Q: The target is a DUF192 domain-containing protein from Bacillota: MKAFINNSEVIISVKRADTFKTRLVGLLDRKSIEPDEGLLLLRCTSIHCFFMKFTIDVVYLSREMEVLYIETVKPWKIGKMVKNCVHVLELQEGAAKKISVGDIIVFNE

The starting minibinder is: GGEEEEEEEELIKQVIRIYAVAAAPLYKEIRKEMPDITPRELARLVLNRFGVDDEEHVEIFLEAFDEAQ

Backbone model:
Amino acid sequence: MKAFINNSEVIISVKRADTFKTRLVGLLDRKSIEPDEGLLLLRCTSIHCFFMKFTIDVVYLSREMEVLYIETVKPWKIGKMVKNCVHVLELQEGAAKKISVGDIIVFNE
Amino acid sequence: GGEEEEEEEELIKQVIRIYAVAAAPLYKEIRKEMPDITPRELARLVLNRFGVDDEEHVEIFLEAFDEAQ
């Protein structure tokens, strides 16, 4: 998948995590991710970085894919509890600076 | 199939126990950021990422969490 804001491509390679196994693995098998990569956790309202090897940017999304909150989460930390969160997009540390609260993200193949 | 579902459920339970054991020594540090968080609320938060935060799985988490304390 690719991620778009206002018809502009912001993330080139987004993988979907929508099963137990894909949510479990997540980014745990990685030492890093590229600036143009992302992991979309579908139907996920909270995250943690237990066992993670690197820091990530975390984008909290409503059911309509509106950005509710953005934060950076270090290994072994738990993300904030964000009201109305339904999905989460995980990105390279710093990659979320091109995304703003209130943006609506469109995911296309 | 029933065998595939049983195998996945056993994997889920093992993962829950692994995460409960990992979370137990971190609970005091987590409470510095979330002073009112209970073990049950922590269980739901941790298991929600995997989509397995129903009460049956939460109880499995709590059992392993309490043993690891």
């Amino acid at each position: 998948m690719k991620a778009f804001i206002n018809n502009s491509e912001v993330i080139i390679s987004v993988k979907r995590a929508d099963t137990f196994k894909t949510r479990l693995v997540g980014l745990l098998d990685r030492k890093s991710i590229e600036p143009d990569e992302g992991l979309l956790l579908l139907r996920c309202t909270s995250i943690h970085c237990f066992f993670m090897k690197f820091t990530i940017d975390v984008v909290y999304l409503s059911r309509e894919m509106e950005v509710l909150y953005i934060e950076t989460v270090k290994p072994w930390k738990i993300g904030k509890m964000v009201k109305n969160c339904v999905h989460v997009l995980e990105l390279q540390e710093g990659a979320a600076k091109k995304i703003s609260v209130g943006d609506i993200i469109v995911f296309n193949e | 199939g029933g065998e595939e579902e049983e195998e996945e459920e056993e994997l889920i339970k093992q993962v829950i126990r692994i995460y409960a054991v990992a979370a137990a020594p971190l609970y005091k540090e987590i409470r510095k950021e979330m002073p009112d968080i209970t073990p049950r609320e922590l269980a739901r938060l941790v298991l929600n990422r995997f989509g397995v935060d129903d009460e049956e799985h939460v109880e499995i988490f709590l059992e392993a969490f309490d043993e690891a304390q």

Where do they meet?

A: The binder's first helix lies against target Phe20, Leu24, Phe50 and Phe51. Its second adds polar contacts with target Arg23, Thr45, Ser46, His48 and Glu90. All structures and effects here are predicted, and none is measured. Residues belong to the binder unless labelled as the target's.

Q: What would you expect Tyr19 to His, Leu45 to Val and Phe50 to Leu to do to binding?

A: Probably weaken it. Tyr19 reaches target Leu24, His48, Phe50 and Phe51, while histidine keeps only the last. Leu50 also loses target Arg23, so the cost may be shared.

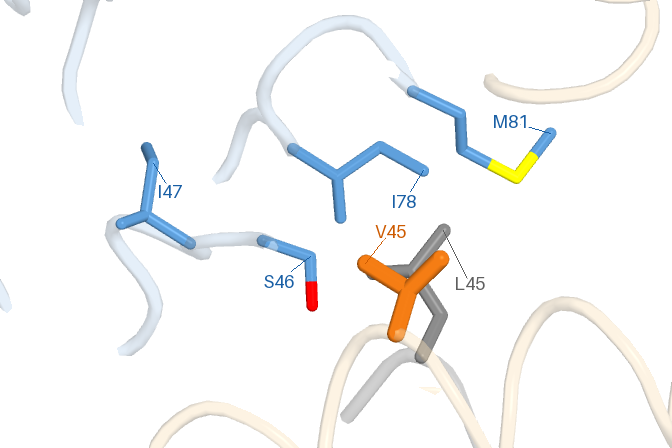
Leu45 to Val, old side chain gray and new orange, with target Ser46, Ile78 and Met81 in blue. The close-ups each come from a single predicted structure, whose polar contacts are dashed; the text goes by what most predictions agree on, which may be fewer bonds.

Q: Do Ile12 to Gln and Tyr19 to His compromise recognition?

A: Yes, predicted recognition suffers badly, and no reliable pose emerges. Both substitutions put more polar groups where the first helix meets hydrophobic surface, including target Phe20 beside position 12.

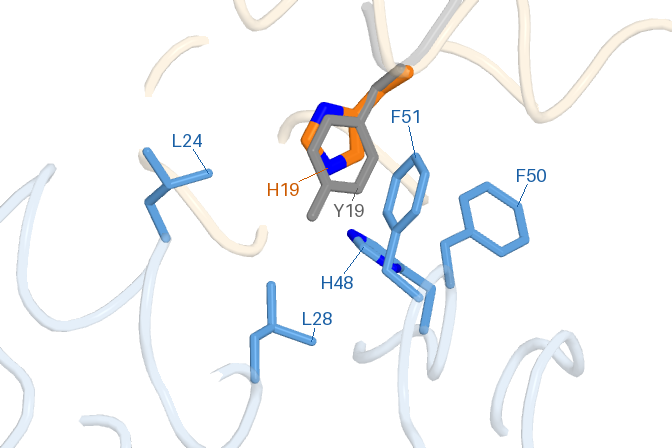
Tyr19 to His, with target Leu24, His48, Phe50 and Phe51.

Q: What do Glu4 to Leu and Tyr19 to His do to affinity?

A: They lower predicted affinity sharply. Position 4 has no lasting target contact either way, while His19 retains only target Phe51. That points to the loss of tyrosine's broad packing.

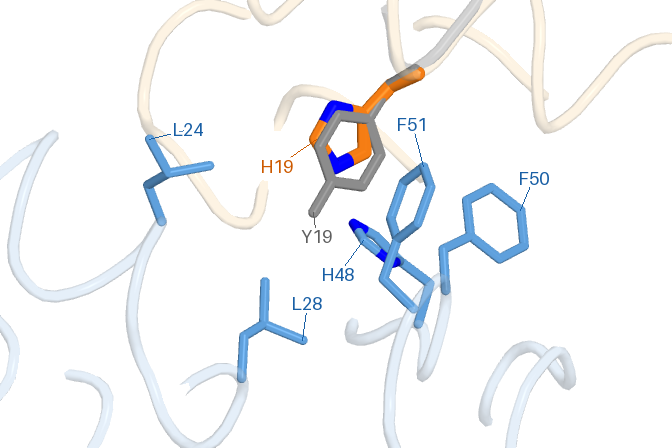
Tyr19 to His, beside target Leu24, His48, Phe50 and Phe51.

Q: Is binding preserved with Leu45 to Tyr, Val46 to Ser and Gly51 to Gln?

A: No, predicted binding is greatly reduced, with no dependable pose. Tyrosine may crowd target Ile78 and Met81, and serine offers less nonpolar surface to target His48 and Phe50, but the effects cannot be separated.

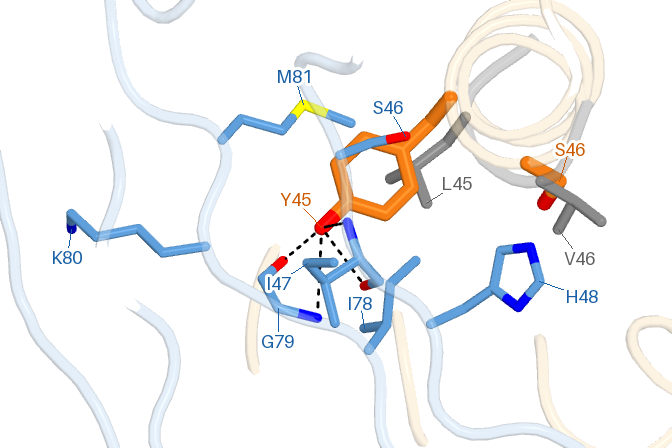
Leu45 to Tyr and Val46 to Ser, with target His48, Ile78 and Met81.

Q: Is binding enhanced by Ile12 to Gln, Met34 to His and Leu45 to Val?

A: No, it is predicted to be essentially unaltered. Gln12 still meets target Phe20, Val45 keeps leucine's partners, and His34 in the loop adds target Met81, though two hydrogen bonds disappear elsewhere. The starting design remains the incumbent, the best so far.

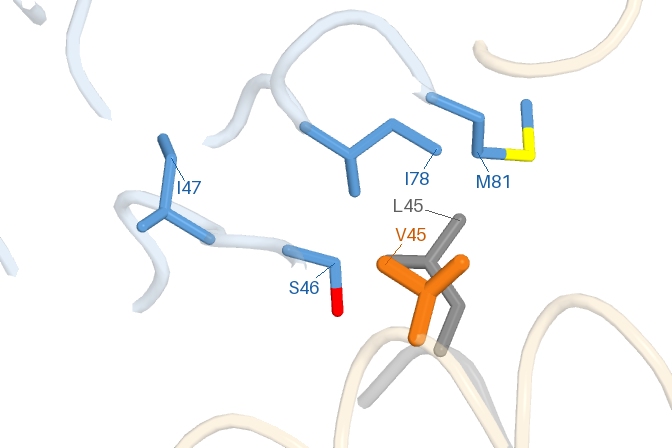
Leu45 to Val, with target Ser46, Ile78 and Met81.

Q: If we swap in Glu8 to Val and Ala23 to Phe, does the binder hold on differently?

A: Yes, it is expected to lose much of its hold, and its placement becomes uncertain. Glu8 only grazes target Phe20, whereas Ala23 sits against target Phe50, where a ring may not fit.

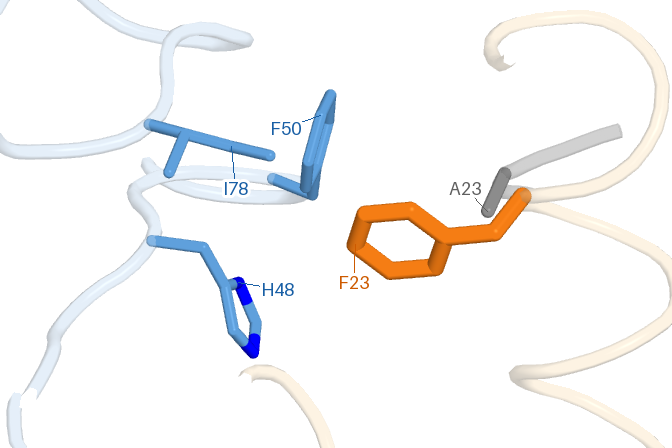
Ala23 to Phe, with target His48, Phe50 and Ile78.

Q: What would you expect from Arg49 to Phe and Val52 to Ile?

A: Probably much weaker binding. Ile52 still touches target Phe20. Phe49 finds packing partners but cannot replace arginine's salt bridge to target Glu90, a likely source of the loss.

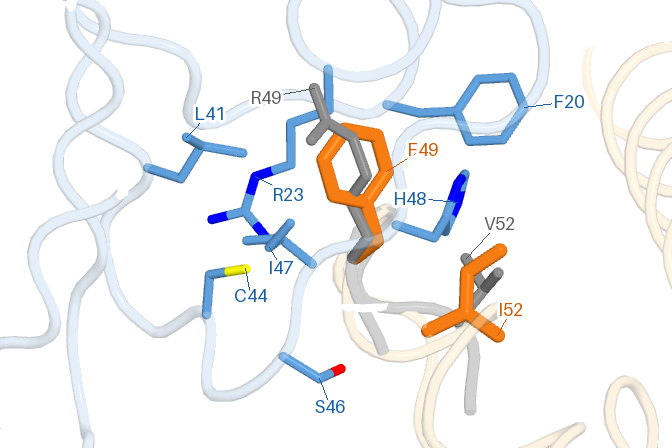
Arg49 to Phe and Val52 to Ile, with target Phe20, Arg23, Leu41 and His48.

Q: Do Ile18 to Tyr, Val46 to His and Phe50 to Gln compromise recognition?

A: Yes, severely in the prediction, leaving no trustworthy pose. Glutamine removes a ring from target Phe20, Arg23 and Leu24, while the other substitutions add bulk beside target Phe51 and His48. Any could contribute.

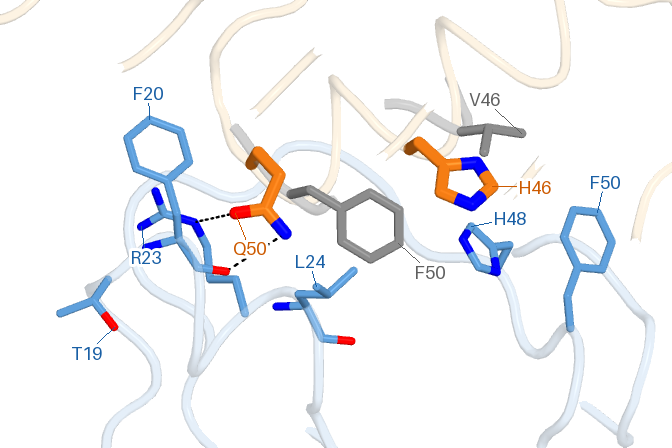
Phe50 to Gln and Val46 to His, with target Phe20, Arg23, Leu24 and His48.

Q: What do Glu8 to Leu, Ile18 to Asp and Ala23 to Tyr do to affinity?

A: Computed affinity falls steeply, and the pose is unresolved. Aspartate brings charge to the nonpolar contact with target Phe51, and a large ring at position 23 may again crowd target Phe50.

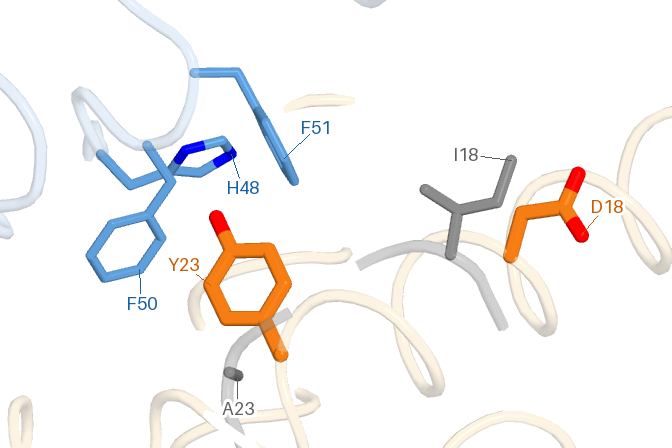
Ala23 to Tyr and Ile18 to Asp, with target His48, Phe50 and Phe51.

Q: Is binding preserved in the variant with Leu26 to Ile, Arg49 to Gln and Phe50 to Leu?

A: No, modelled binding is reduced. Ile26 loses target Trp76, while Leu50 keeps the ring's partners. Gln49 hydrogen-bonds to the backbone of target His48, perhaps partly offsetting the lost salt bridge.

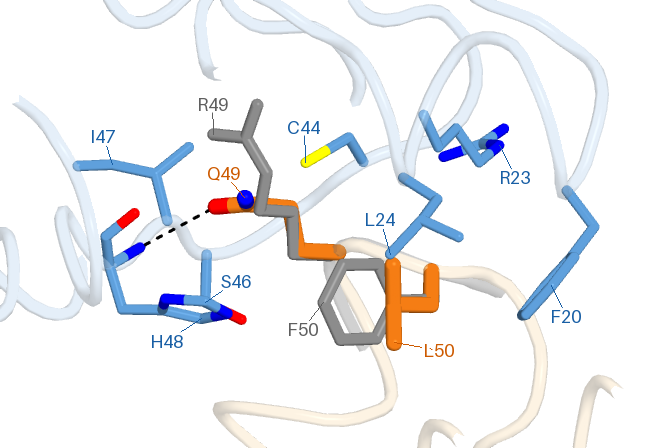
Arg49 to Gln and Phe50 to Leu, with target Phe20, Arg23, Cys44 and His48.

Q: Is binding enhanced by Tyr19 to Phe and Ile30 to Val?

A: No, predicted binding is diminished. Phe19 lacks a hydroxyl and Val30 offers target Ile78 one carbon fewer, but both keep their partners, so the contacts leave this unexplained.

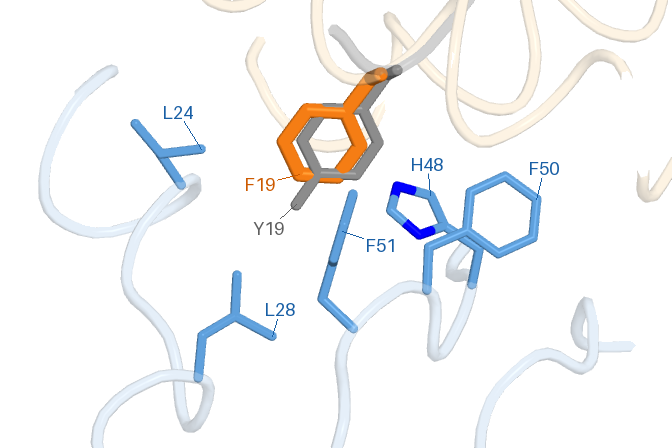
Tyr19 to Phe, with target Leu24, His48, Phe50 and Phe51.

Q: With Tyr19 to Phe, Leu26 to Phe and Leu45 to Met, does the hold change?

A: Yes, the modelled hold is far weaker. Phe19 keeps its partners, but position 26 loses target Phe50 and position 45 loses target Ile78. Shape seems to matter as well as hydrophobicity.

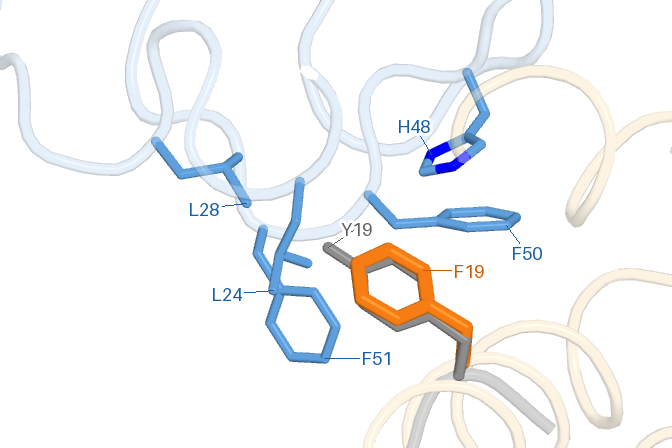
Tyr19 to Phe, beside target Leu24, His48, Phe50 and Phe51.

Q: What would you expect Val46 to Asn and Phe50 to Trp to do to binding?

A: Probably strengthen it. Trp50 lays a larger ring against target Phe20, Arg23 and Leu24, and its backbone hydrogen-bonds to that arginine. Asn46 hydrogen-bonds to target His48 but loses target Phe50. Either substitution could supply the gain, and both enter the new incumbent.

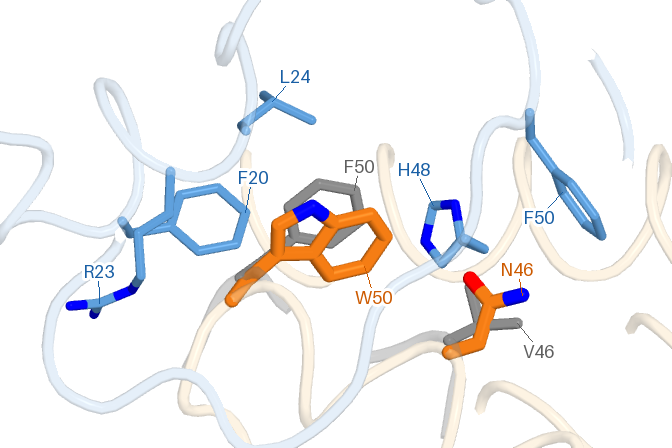
Phe50 to Trp and Val46 to Asn, with target Phe20, Arg23, Leu24 and His48.

Q: Do Ile12 to Tyr and Ile18 to Leu compromise this incumbent's recognition?

A: Yes, predicted recognition is far poorer, with no convincing pose. The isoleucines rest on target Phe20 and Phe51, respectively, where extra bulk or different branching may unseat the first helix.

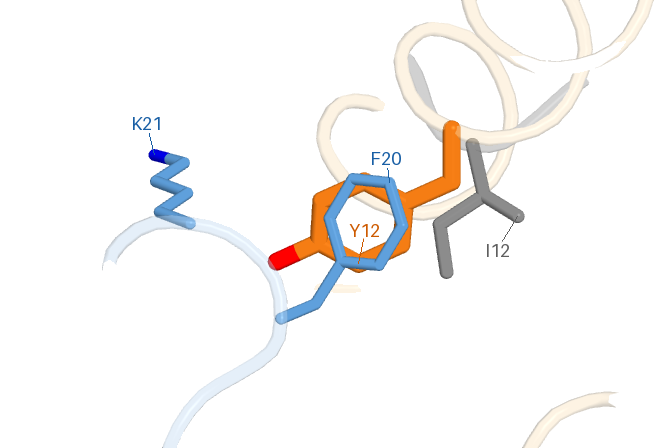
Ile12 to Tyr, laid onto the earlier design's pose, with target Phe20 and Lys21.

Q: What do Leu26 to Ile and Leu42 to His do to affinity?

A: They lower expected affinity greatly, and the binder cannot be placed reliably. Ile26 changes the branching near target Phe50, while His42 puts a polar ring near target Ile78. Either might disturb packing.

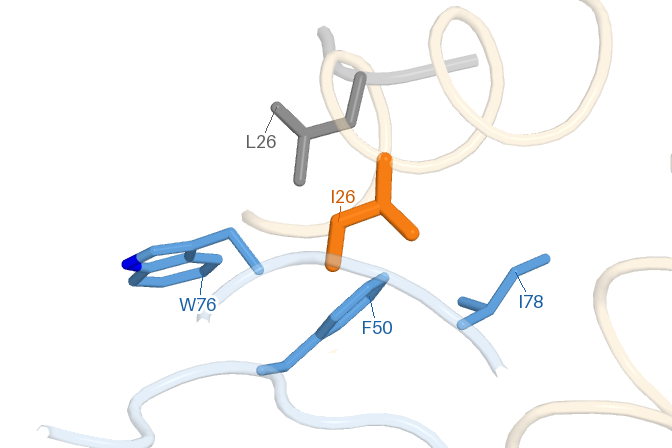
Leu26 to Ile, laid onto the earlier design's pose, with target Phe50, Trp76 and Ile78.

Q: Is binding preserved with Glu5 to Ser and Gly51 to Ala?

A: Yes, essentially preserved in the prediction. Position 5 makes no stable target contact. Alanine's methyl lets loop position 51 rest on target Arg43, without evident net benefit, so the incumbent stays.

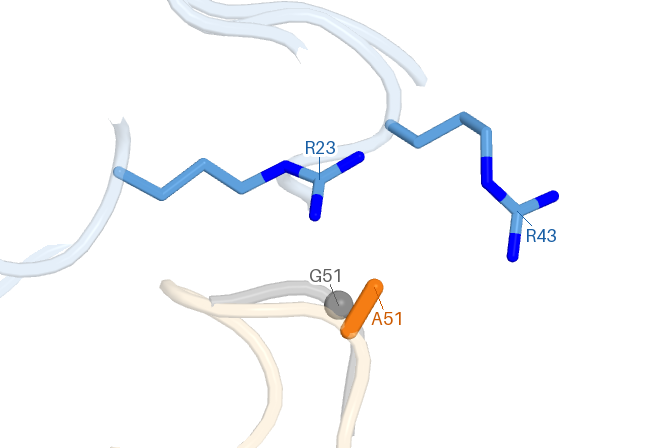
Gly51 to Ala, with target Arg23 and Arg43.

Q: Is binding enhanced by Leu45 to Val, Asn46 to Val and Gly51 to Ala?

A: Yes, predicted binding is enhanced. Val45 keeps target Ile78 and Met81, and Ala51 meets target Arg43. Val46 touches target His48 without asparagine's hydrogen bond, while Arg49 gains one to that histidine's backbone. No substitution earns sole credit, and all three carry forward.

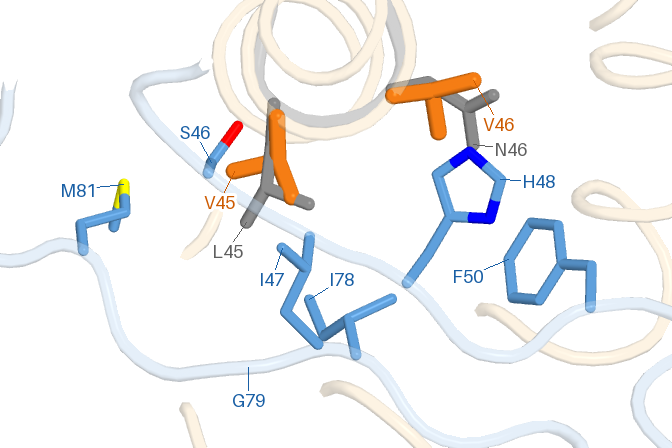
Leu45 to Val and Asn46 to Val, with target His48, Ile78 and Met81.

Q: If we swap in Tyr19 to Phe, Val46 to Leu and Trp50 to Leu, does the hold change?

A: Yes, the computed hold loosens greatly. Phe19 trades target Leu24 for target Leu27, and Leu50 loses both packing and hydrogen bonding with target Arg23. Leu46 gains contacts, apparently without compensating.

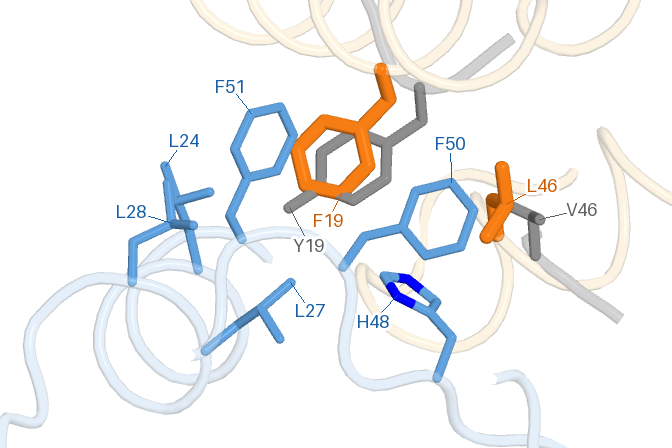
Tyr19 to Phe and Val46 to Leu, with target Leu24, Leu27, His48 and Phe50.

Q: What would you expect from Ile12 to Leu and Leu42 to Met?

A: Probably much weaker binding. Leu12 still meets target Phe20, but Met42 only brushes target Ile78. Leu11, Val15 and Tyr19 lose target Lys21, Phe20 and Leu24, respectively, suggesting that the first helix shifts.

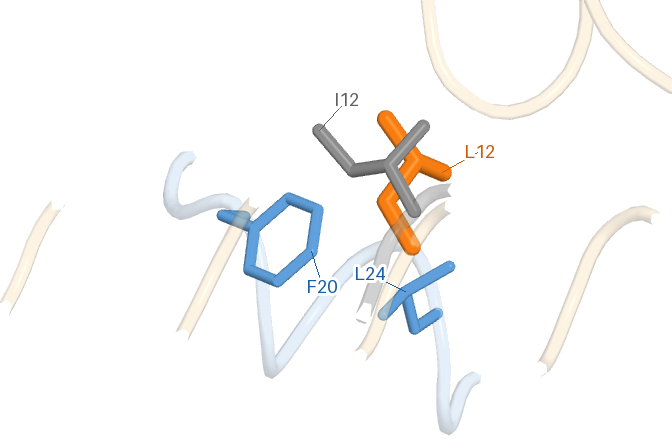
Ile12 to Leu, with target Phe20 and Leu24.

Q: Which design comes out best overall?

A: The incumbent carrying Leu45 to Val, Phe50 to Trp and Gly51 to Ala: GGEEEEEEEELIKQVIRIYAVAAAPLYKEIRKEMPDITPRELARVVLNRWAVDDEEHVEIFLEAFDEAQ

Position 46 is back to its original valine. Predicted binding is far better than at the start, and the modelled interface is confident.

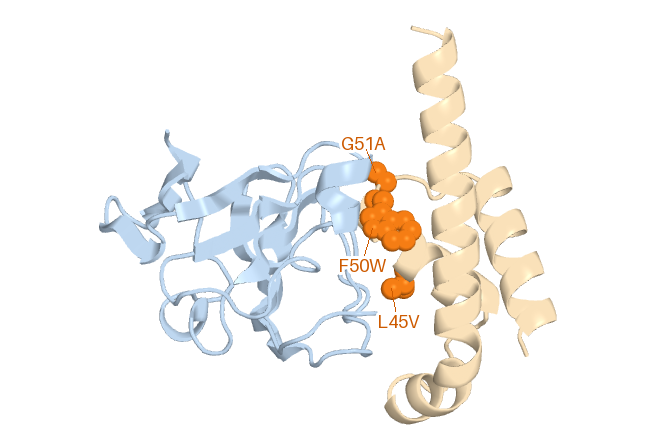
The final complex, target pale blue and binder pale orange, with the changed side chains Val45, Trp50 and Ala51 as orange spheres.

Q: What does this target want from a binder?

A: The predictions favor a hydrophobic first helix, with Leu11, Ile12 and Val15 on target Phe20, Tyr19 spanning target Leu24, His48, Phe50 and Phe51, and small Ala23 alongside Leu26 on target Phe50. On the second helix, they favor Leu42 and Val45 against target Ile78, Asn48 hydrogen-bonding to target Thr45, positive Arg49 paired with target Glu90, and the broad Trp50 ring, followed by Ala51. Valine and asparagine both appear workable at position 46.

They argue against histidine or phenylalanine at 19, large rings at 23, an uncharged residue at 49 and nonaromatic residues at 50. Even conservative hydrophobic swaps around 12, 26 and 42 deserve caution. Because every variant combines substitutions, each of these preferences remains an inference.